The target is a DUF371 domain-containing protein from Thermoprotei.

Target sequence: MASLTKKRPRVIERILAKGHKNVKATHRTTLEVTKDKYLTPRGDCIIAISANKAASDLSESFKYYLKKPGSILVVVLRSGTLQDTVVARGSPNLLLSSPRSIVIRKSRYIDERTIAIEANKAAIDINRELIRKLKSREATLEILLMVFTI

Starting binder sequence: DEELEEFLSDFNLEVFLDAFSKVNEYFQKEIAEAPEEEKEEVESRFLKVFAELGDLKDYYIKLKKEQ

Computed backbone of the complex, before any changes:
Amino acid sequence: MASLTKKRPRVIERILAKGHKNVKATHRTTLEVTKDKYLTPRGDCIIAISANKAASDLSESFKYYLKKPGSILVVVLRSGTLQDTVVARGSPNLLLSSPRSIVIRKSRYIDERTIAIEANKAAIDINRELIRKLKSREATLEILLMVFTI
Amino acid sequence: DEELEEFLSDFNLEVFLDAFSKVNEYFQKEIAEAPEEEKEEVESRFLKVFAELGDLKDYYIKLKKEQ
């Protein structure tokens, strides 16, 4: 371990997912990334599909720090040169048990998919140029997660 | 750390600038809304997160200069 990593816990995750023609990303209070390979127009919180990780797949170290009181999650969403950043909170009450997807919420509601709450952005708030690019199965979304603790 | 280097390999300075901006906005709202007796603690958490993000940026710059 390098000296920088010895001074701080391991607090990163990387998720890869793909776009889909039915991505709308219009939900006002949540955003979701799913392992499912399909998306209908009714799934208006979903920004990407075919993810390689869901909530249950996050490393045990990452889950540990995400559950710390006062933890902050910073999420970078990137496809090519288009990007956006979401800031939210972790919580000791997170379940992190869904094998299907991850969800970030503006509210404090927690279910098995929820990885962060009190977010500054939901699906509707994501960079519309990035969302437009994600309306294609050819687009790849990189999801970079960083947890900060007190 | 090989894992950290791989994680940062996809970053650029615009990613860091946007992350700093969004973290600042998030915490300024929390500080403004916090009870007066909690503001110092919230500000302390903000500064810690900001510093840690800054450390990642500095490490990224060092990696790019060395290659």

Every structure and binding effect here, however plausible, is computed rather than measured.

With Phe7 to Leu and Leu56 to Gln, does the binder become less sticky toward the target? Yes, it is predicted to be far less sticky. Phe7 lies against the target's Ile12, Glu13, Leu144 and Met146, whereas leucine rests on Arg14. Position 56 moves from the target's Met146 to Phe148 as the pose shifts. Together the mutations may remove too much nonpolar cover from this patch.

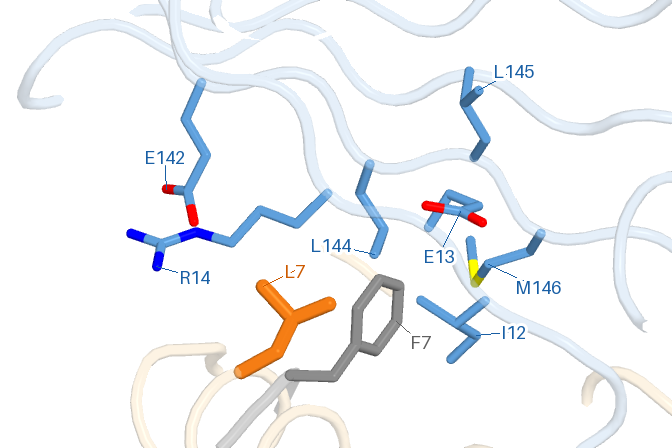
Phe7 to Leu near the target's Ile12, Leu144 and Met146, with the old side chain gray, the new one orange and target residues blue. The close-ups each come from a single predicted structure, whose polar contacts are dashed; the text goes by what most predictions agree on, which may be fewer bonds.

What do Leu4 to Glu and Tyr26 to Met do to affinity? They lower predicted affinity sharply. Position 4 only grazes the target either way. Tyr26, in the second helix, covers the target's Val87, Ala88, Arg89 and Asn120 and hydrogen-bonds to Arg89 and the Glu118 backbone. Methionine keeps some packing but loses those bonds, which may help explain the shifted pose.

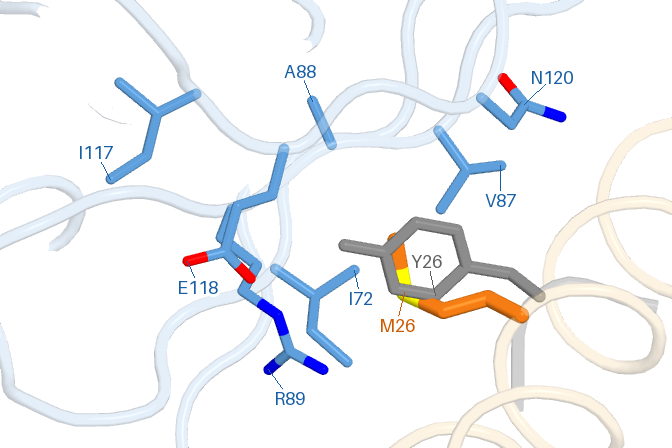
Tyr26 to Met near the target's Val87, Arg89 and Glu118.

If Glu3 to Ser, Asp10 to Glu and Lys22 to Leu were made, would binding suffer? Yes, predicted binding would suffer badly. In the starting design, Glu3 and Asp10 form salt bridges with the target's Arg10 and Arg14 respectively, and Lys22 leans on its Thr85. The mutant cannot be placed reliably, so the damage cannot be traced to one mutation.

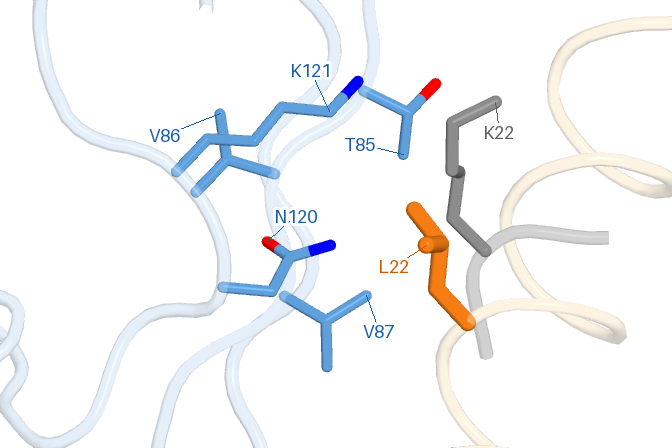
Lys22 to Leu near the target's Thr85 and Lys121.

After Phe7 to Leu, Lys22 to Ala and Lys48 to Ala, does the binder attach better? No, it is expected to attach less well. Leu7 reaches the target's Ile12 and Arg14 but not Leu144 or Met146. Ala22 still meets the target's Thr85, while Ala48 loses a hydrogen bond to its Thr149 backbone and only brushes Ile150. The smaller side chains plausibly leave a looser fit.

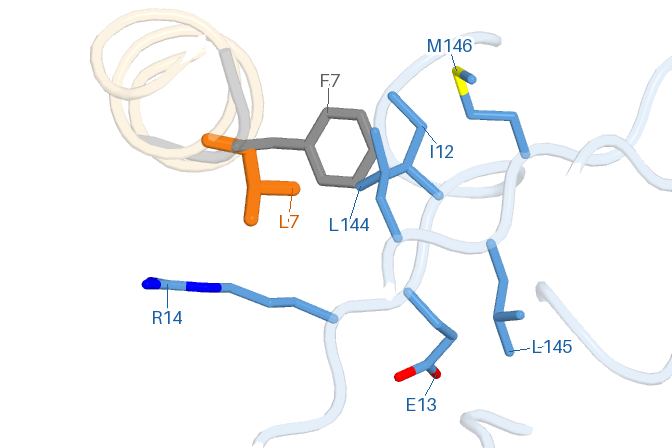
Phe7 to Leu near the target's Ile12, Arg14 and Met146.

Is the mutant with Val15 to Leu, Tyr26 to Met and Glu30 to Tyr expected to bind less well than the running best? Yes, it is predicted to bind much more weakly. These second-helix mutations alter the residue resting on the target's Val76, remove the Tyr26 hydroxyl and take away the charge paired with the target's Arg89. No dependable pose emerges to show which matters most.

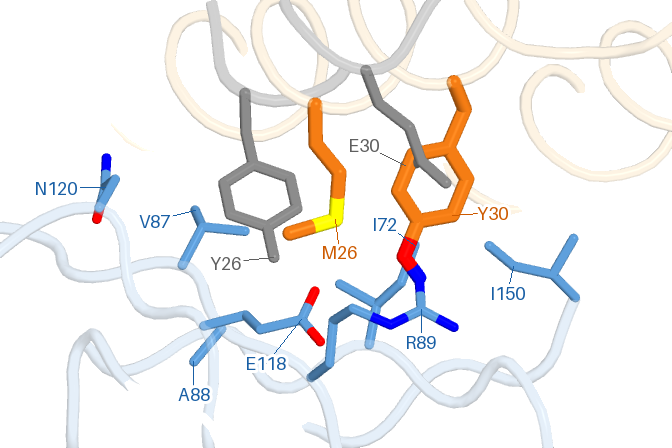
Tyr26 to Met and Glu30 to Tyr near the target's Val87, Arg89 and Glu118.

Do Leu4 to Gln and Glu52 to Gln make the binder less sticky? No, it is predicted to be stickier, and this mutant becomes the running best. Position 4 loses its faint contacts. In the third helix, Gln52 gives up a salt bridge with the target's Arg8, stays on Phe148 and hydrogen-bonds to the Thr149 backbone, something an amide can do as a donor. The pose shifts, bringing the binder's Phe11 onto the target's Ile12 and drawing Phe7 off Leu144 and Met146. Either mutation could be responsible.

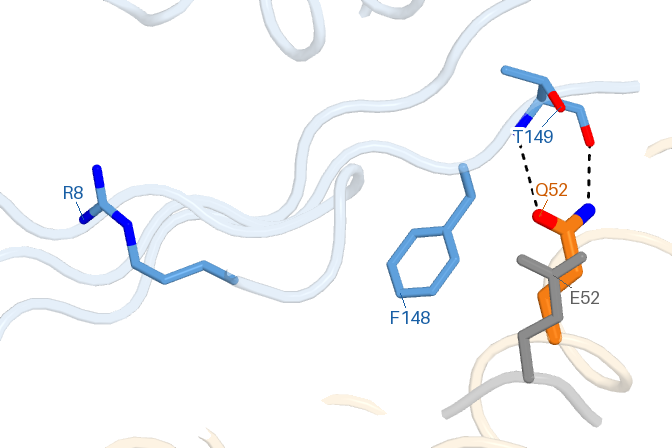
Glu52 to Gln near the target's Arg8, Phe148 and Thr149.

How do Glu6 to Arg and Asp10 to Thr affect affinity? They leave predicted affinity about unchanged. Position 6 has no lasting contact either way. Thr10 loses the salt bridge to the target's Arg14 and the packing on Arg14 and Leu144, but keeps a backbone hydrogen bond with Arg78 and adds another bond to it. A negative charge seems dispensable here.

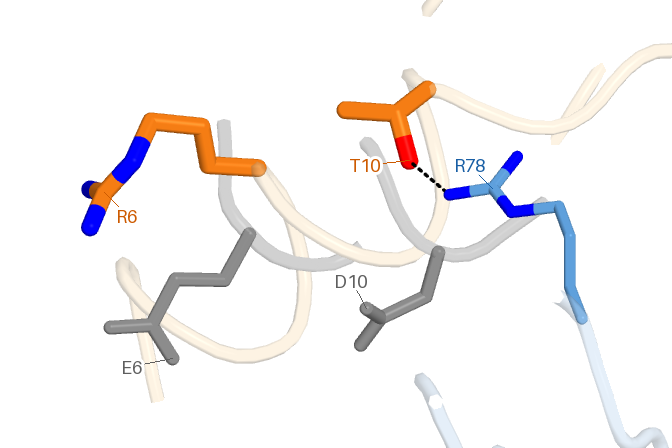
Asp10 to Thr and Glu6 to Arg with the target's Arg78, the old binder laid onto the new pose.

Would binding suffer with Arg45 to Ala and Leu53 to Ser? Yes, modelled binding would suffer severely. Arg45 rests on the target's Ile150, close to the like-charged Arg89, and Leu53 sits against its Phe148. The mutant has no trustworthy pose. Small, polar serine is probably a poor partner for that aromatic ring, though the two mutations are not separated.

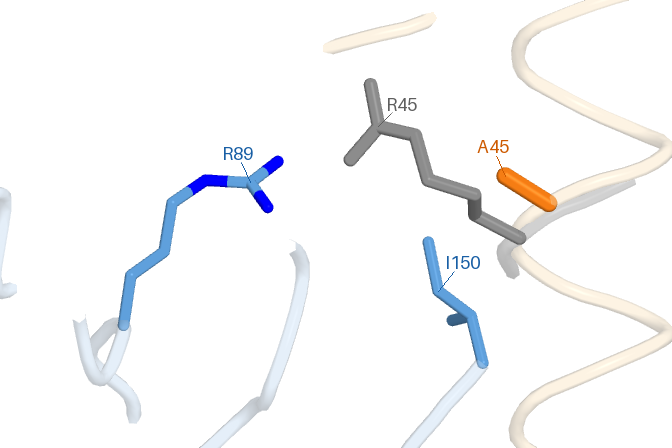
Arg45 to Ala near the target's Arg89 and Ile150.

Does the binder attach better after Glu6 to Phe, Asp10 to Glu and Glu30 to Asp? No, it is predicted to attach far less well. Phe6 only skims the target's Arg14, and Asp30 preserves the salt bridge with its Arg89. Glu10 lies against the target's Arg78 but loses aspartate's bonds to Arg14 and Arg78. The pose shifts, and the binder's Phe7 and Phe11 leave the target's Ile12, a plausible source of the loss.

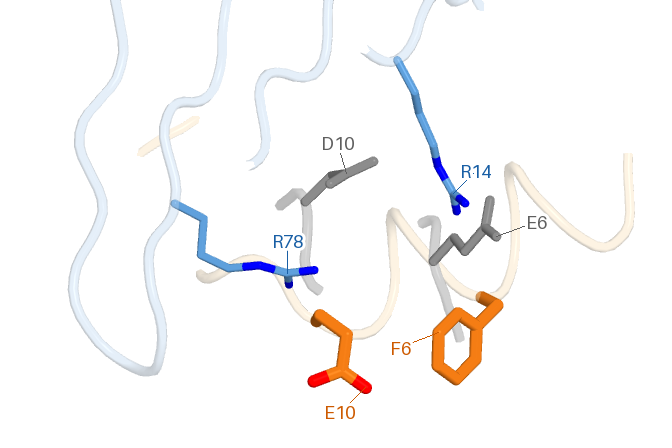
Asp10 to Glu and Glu6 to Phe with the target's Arg14 and Arg78, the old binder laid onto the new pose.

With Phe7 to Leu and Asp18 to Asn, is the binder expected to bind less well than the running best? No, it is predicted to bind better, and both mutations are kept. Position 7 trades the target's Pro9 for Arg14 while staying on Ile12, and Asn18 loses a hydrogen bond to the target's Thr85. The binder's Glu3 and Gln4 now engage the target's Arg10 and Pro9. Leu7 appears in earlier mutants predicted to be weaker, but here Phe7 has already left Leu144 and Met146, so replacing it may cost less.

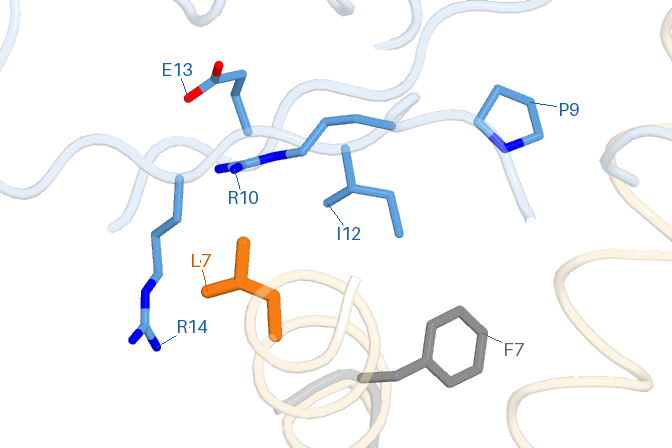
Phe7 to Leu near the target's Pro9, Ile12 and Arg14.

With Glu3 to Asp, Lys48 to Arg and Asp55 to Glu, is the binder less sticky? No, it is predicted to be about equally sticky, and the running best stays. The shorter Asp3 loses the salt bridge to the target's Arg10, though the binder's Glu2 gains a backbone hydrogen bond there. Arg48 rests on the target's Ile150 as lysine does, and position 55 holds no steady contact.

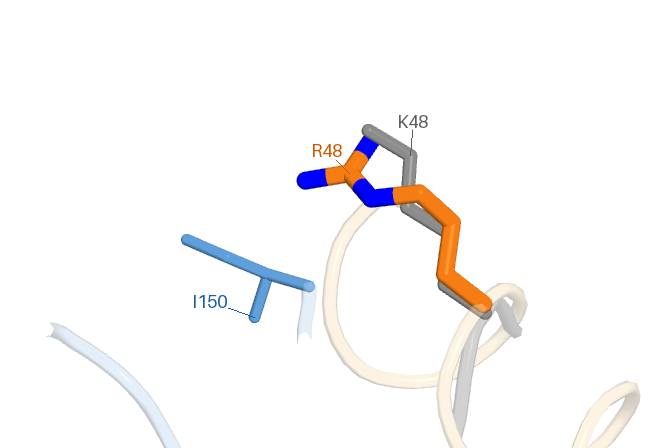
Lys48 to Arg beside the target's Ile150.

What happens to affinity with Asp10 to Leu, Val15 to Asp and Arg45 to Gln? Predicted affinity rises, giving a new running best. Leu10 exchanges salt bridges with the target's Arg14 and Arg78 for packing on Arg14 and Leu144, keeps the backbone bond with Arg78, and removes a negative charge near Glu142. Asp15 takes over the Arg78 salt bridge while still touching the target's Val76. Gln45 stays on the target's Ile150 without placing a positive charge beside Arg89. Better charge matching is a reasonable explanation, though no mutation can claim it alone.

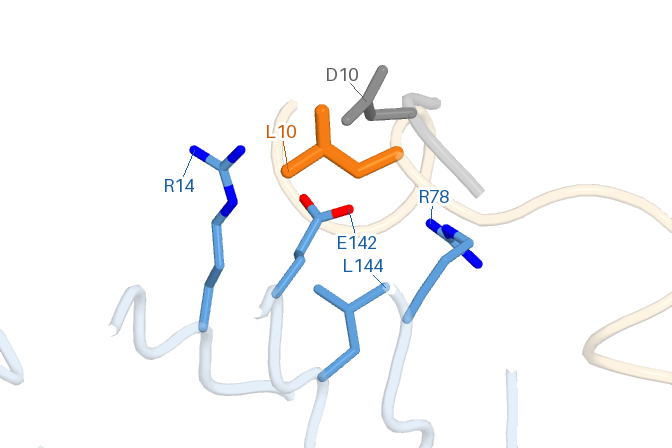
Asp10 to Leu among the target's Arg14, Arg78, Glu142 and Leu144.

If Glu14 to Arg and Ser21 to Ala were made, would binding suffer? No, it is predicted to hold steady, and neither is kept. Both second-helix positions lack stable target contacts before and after, which probably explains why even a charge reversal goes unnoticed.

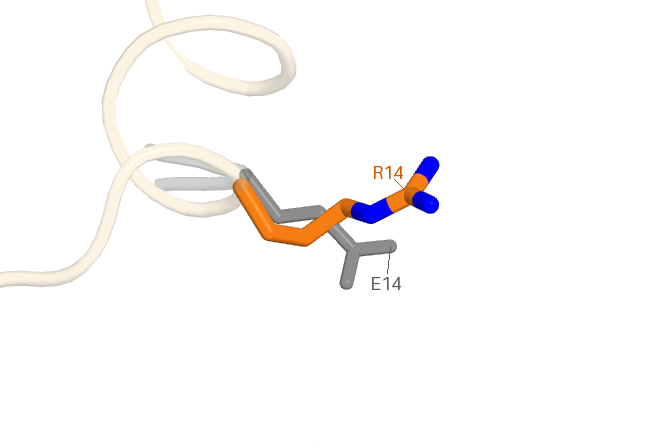
Glu14 to Arg, with no target residue close enough to draw.

After Glu2 to Pro, Val42 to Leu and Leu47 to Gln, does the binder attach better? No, it is expected to attach about as before. None of the original residues holds the target, and among the new ones only Leu42 brushes it, at Arg89. The binder's Gln4 loses its bond to the target's Pro9 backbone at no evident cost.

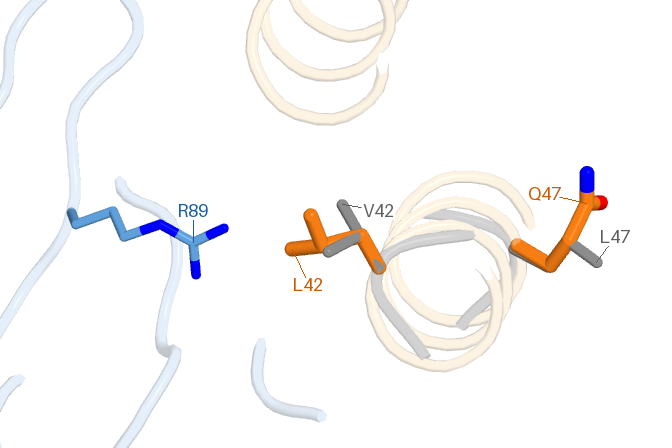
Val42 to Leu and Leu47 to Gln, with the target's Arg89.

Is the mutant with Glu6 to Arg, Leu17 to Asn and Lys22 to Ala expected to bind less well than the running best? No, comparable binding is expected. Positions 6 and 17 make no lasting contact. Ala22 still touches the target's Thr85 and removes a like charge near its Lys121. Elsewhere, the binder's Glu3 loses the target's Arg10 while Tyr59 gains a hydrogen bond to Arg8, so small changes may cancel.

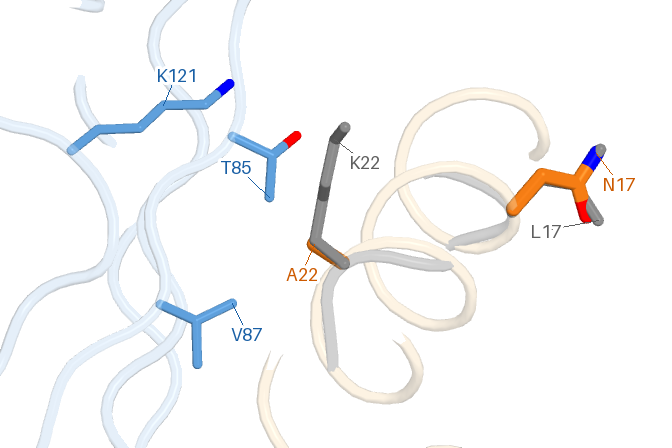
Lys22 to Ala and Leu17 to Asn, with the target's Thr85, Val87 and Lys121.

Does the binder become less sticky with Glu14 to Arg and Gln28 to Asn? No, its predicted stickiness is much the same. The new arginine reaches the target's Gln83, which glutamate does not steadily touch, but this seems to add little. Position 28 stays out of contact.

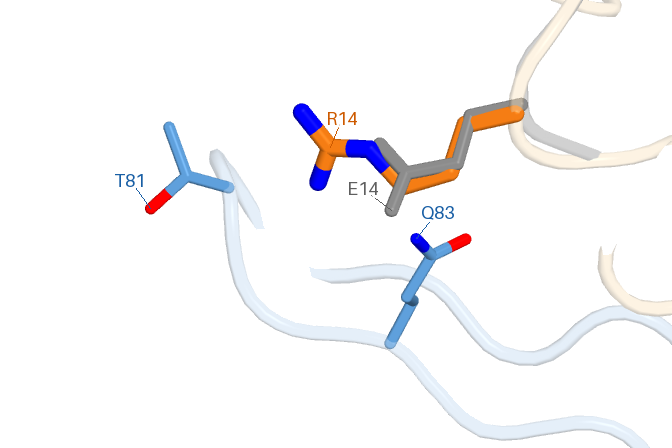
Glu14 to Arg near the target's Thr81 and Gln83.

What do Glu14 to Arg and Leu56 to Lys do to affinity? They lower predicted affinity. The arginine merely grazes the target's Gln83. Leu56 nestles against the target's Ile12, Met146 and Phe148, and lysine loses all of them. Since Glu14 to Arg is tolerated in other mutants, a charge on this nonpolar patch is the likelier cause, although Lys56 is not tested alone.

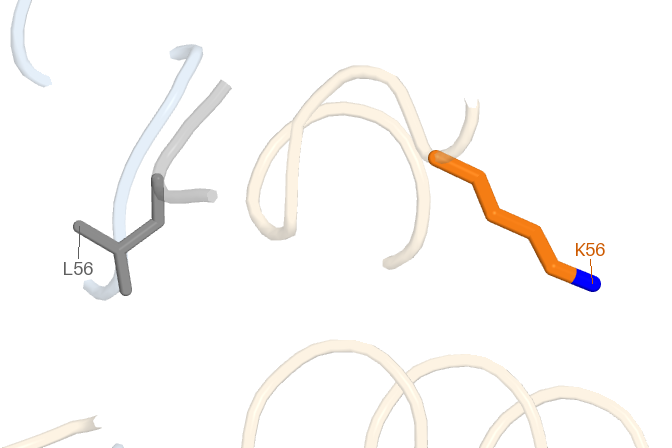
Leu56 to Lys, with the old binder laid onto the new pose and no target residue close enough to draw.

Would binding suffer after Ala19 to Met and Lys22 to Ala? No, modelled binding would hold steady. Met19 fits against the target's Val74, Val76 and Met146, where alanine makes only light contact, and Ala22 keeps its Thr85. However, the binder's Leu10 leaves the target's Leu144 and Asp15 leaves Val76, perhaps offsetting the added packing.

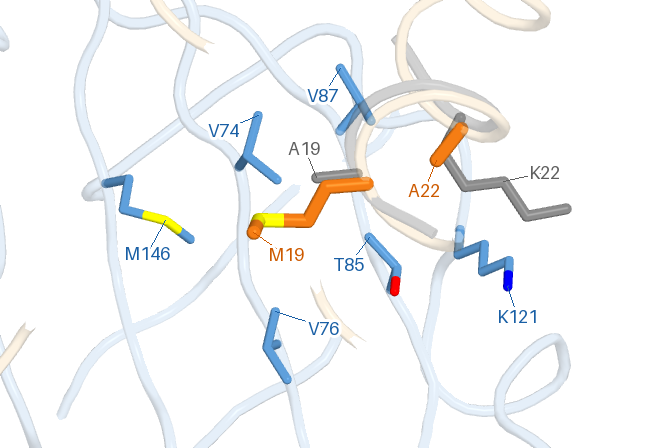
Ala19 to Met and Lys22 to Ala near the target's Val74, Val76, Thr85 and Met146.

Does the binder attach better with Leu8 to Tyr and Tyr26 to Gly? No, it is predicted to attach much less well. Leu8 rests on the target's Ile12, while Tyr26 covers its Ile72 and Val87 and bonds to the Glu118 backbone. No reliable pose results. Glycine removes that side chain and tends to loosen helices, and tyrosine may crowd position 8.

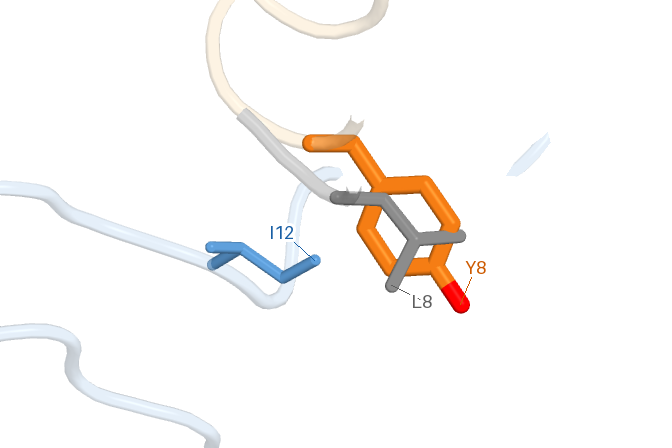
Leu8 to Tyr beside the target's Ile12, with the mutant laid onto the earlier design's pose.

Which design is best overall? It combines Leu4 to Gln, Phe7 to Leu, Asp10 to Leu, Val15 to Asp, Asp18 to Asn, Arg45 to Gln and Glu52 to Gln. It has a confidently modelled interface and is predicted to bind far better than the starting design.

Final binder sequence: DEEQEELLSLFNLEDFLNAFSKVNEYFQKEIAEAPEEEKEEVESQFLKVFAQLGDLKDYYIKLKKEQ

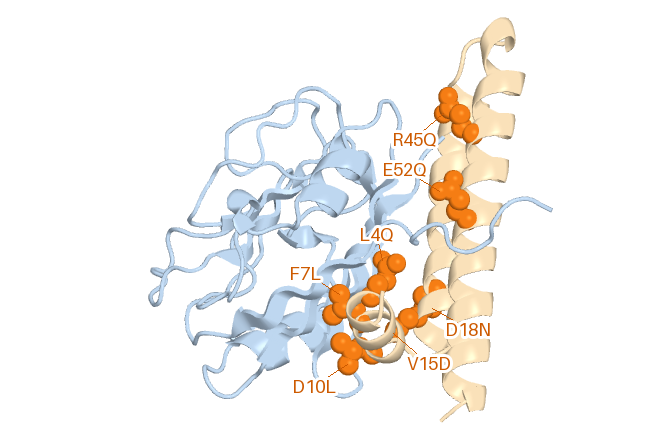
The final complex, with the target pale blue, the binder pale orange and side chains that differ from the start as orange spheres.

What does this target want from a binder? The predictions favor nonpolar cover over its strand residues Ile12, Leu144, Met146 and Phe148, supplied by the binder's Phe11 and leucines at 7, 8, 10, 53 and 56. Val49, Tyr26 and Phe27 extend that cover to the target's Ile72, with Tyr26 also bonding to the Glu118 backbone. Around the rim, the favored design has acids at 3, 15 and 30 facing the target's Arg10, Arg78 and Arg89, and neutral amides at 4, 18, 45 and 52.

The predictions argue against polar or charged residues at binder positions 53 and 56, glutamate at 10, and replacing Tyr26 with methionine or glycine, although each is tested only alongside other mutations. Changes at outlying positions such as 2, 14, 17, 21, 28 and 47 appear to offer little.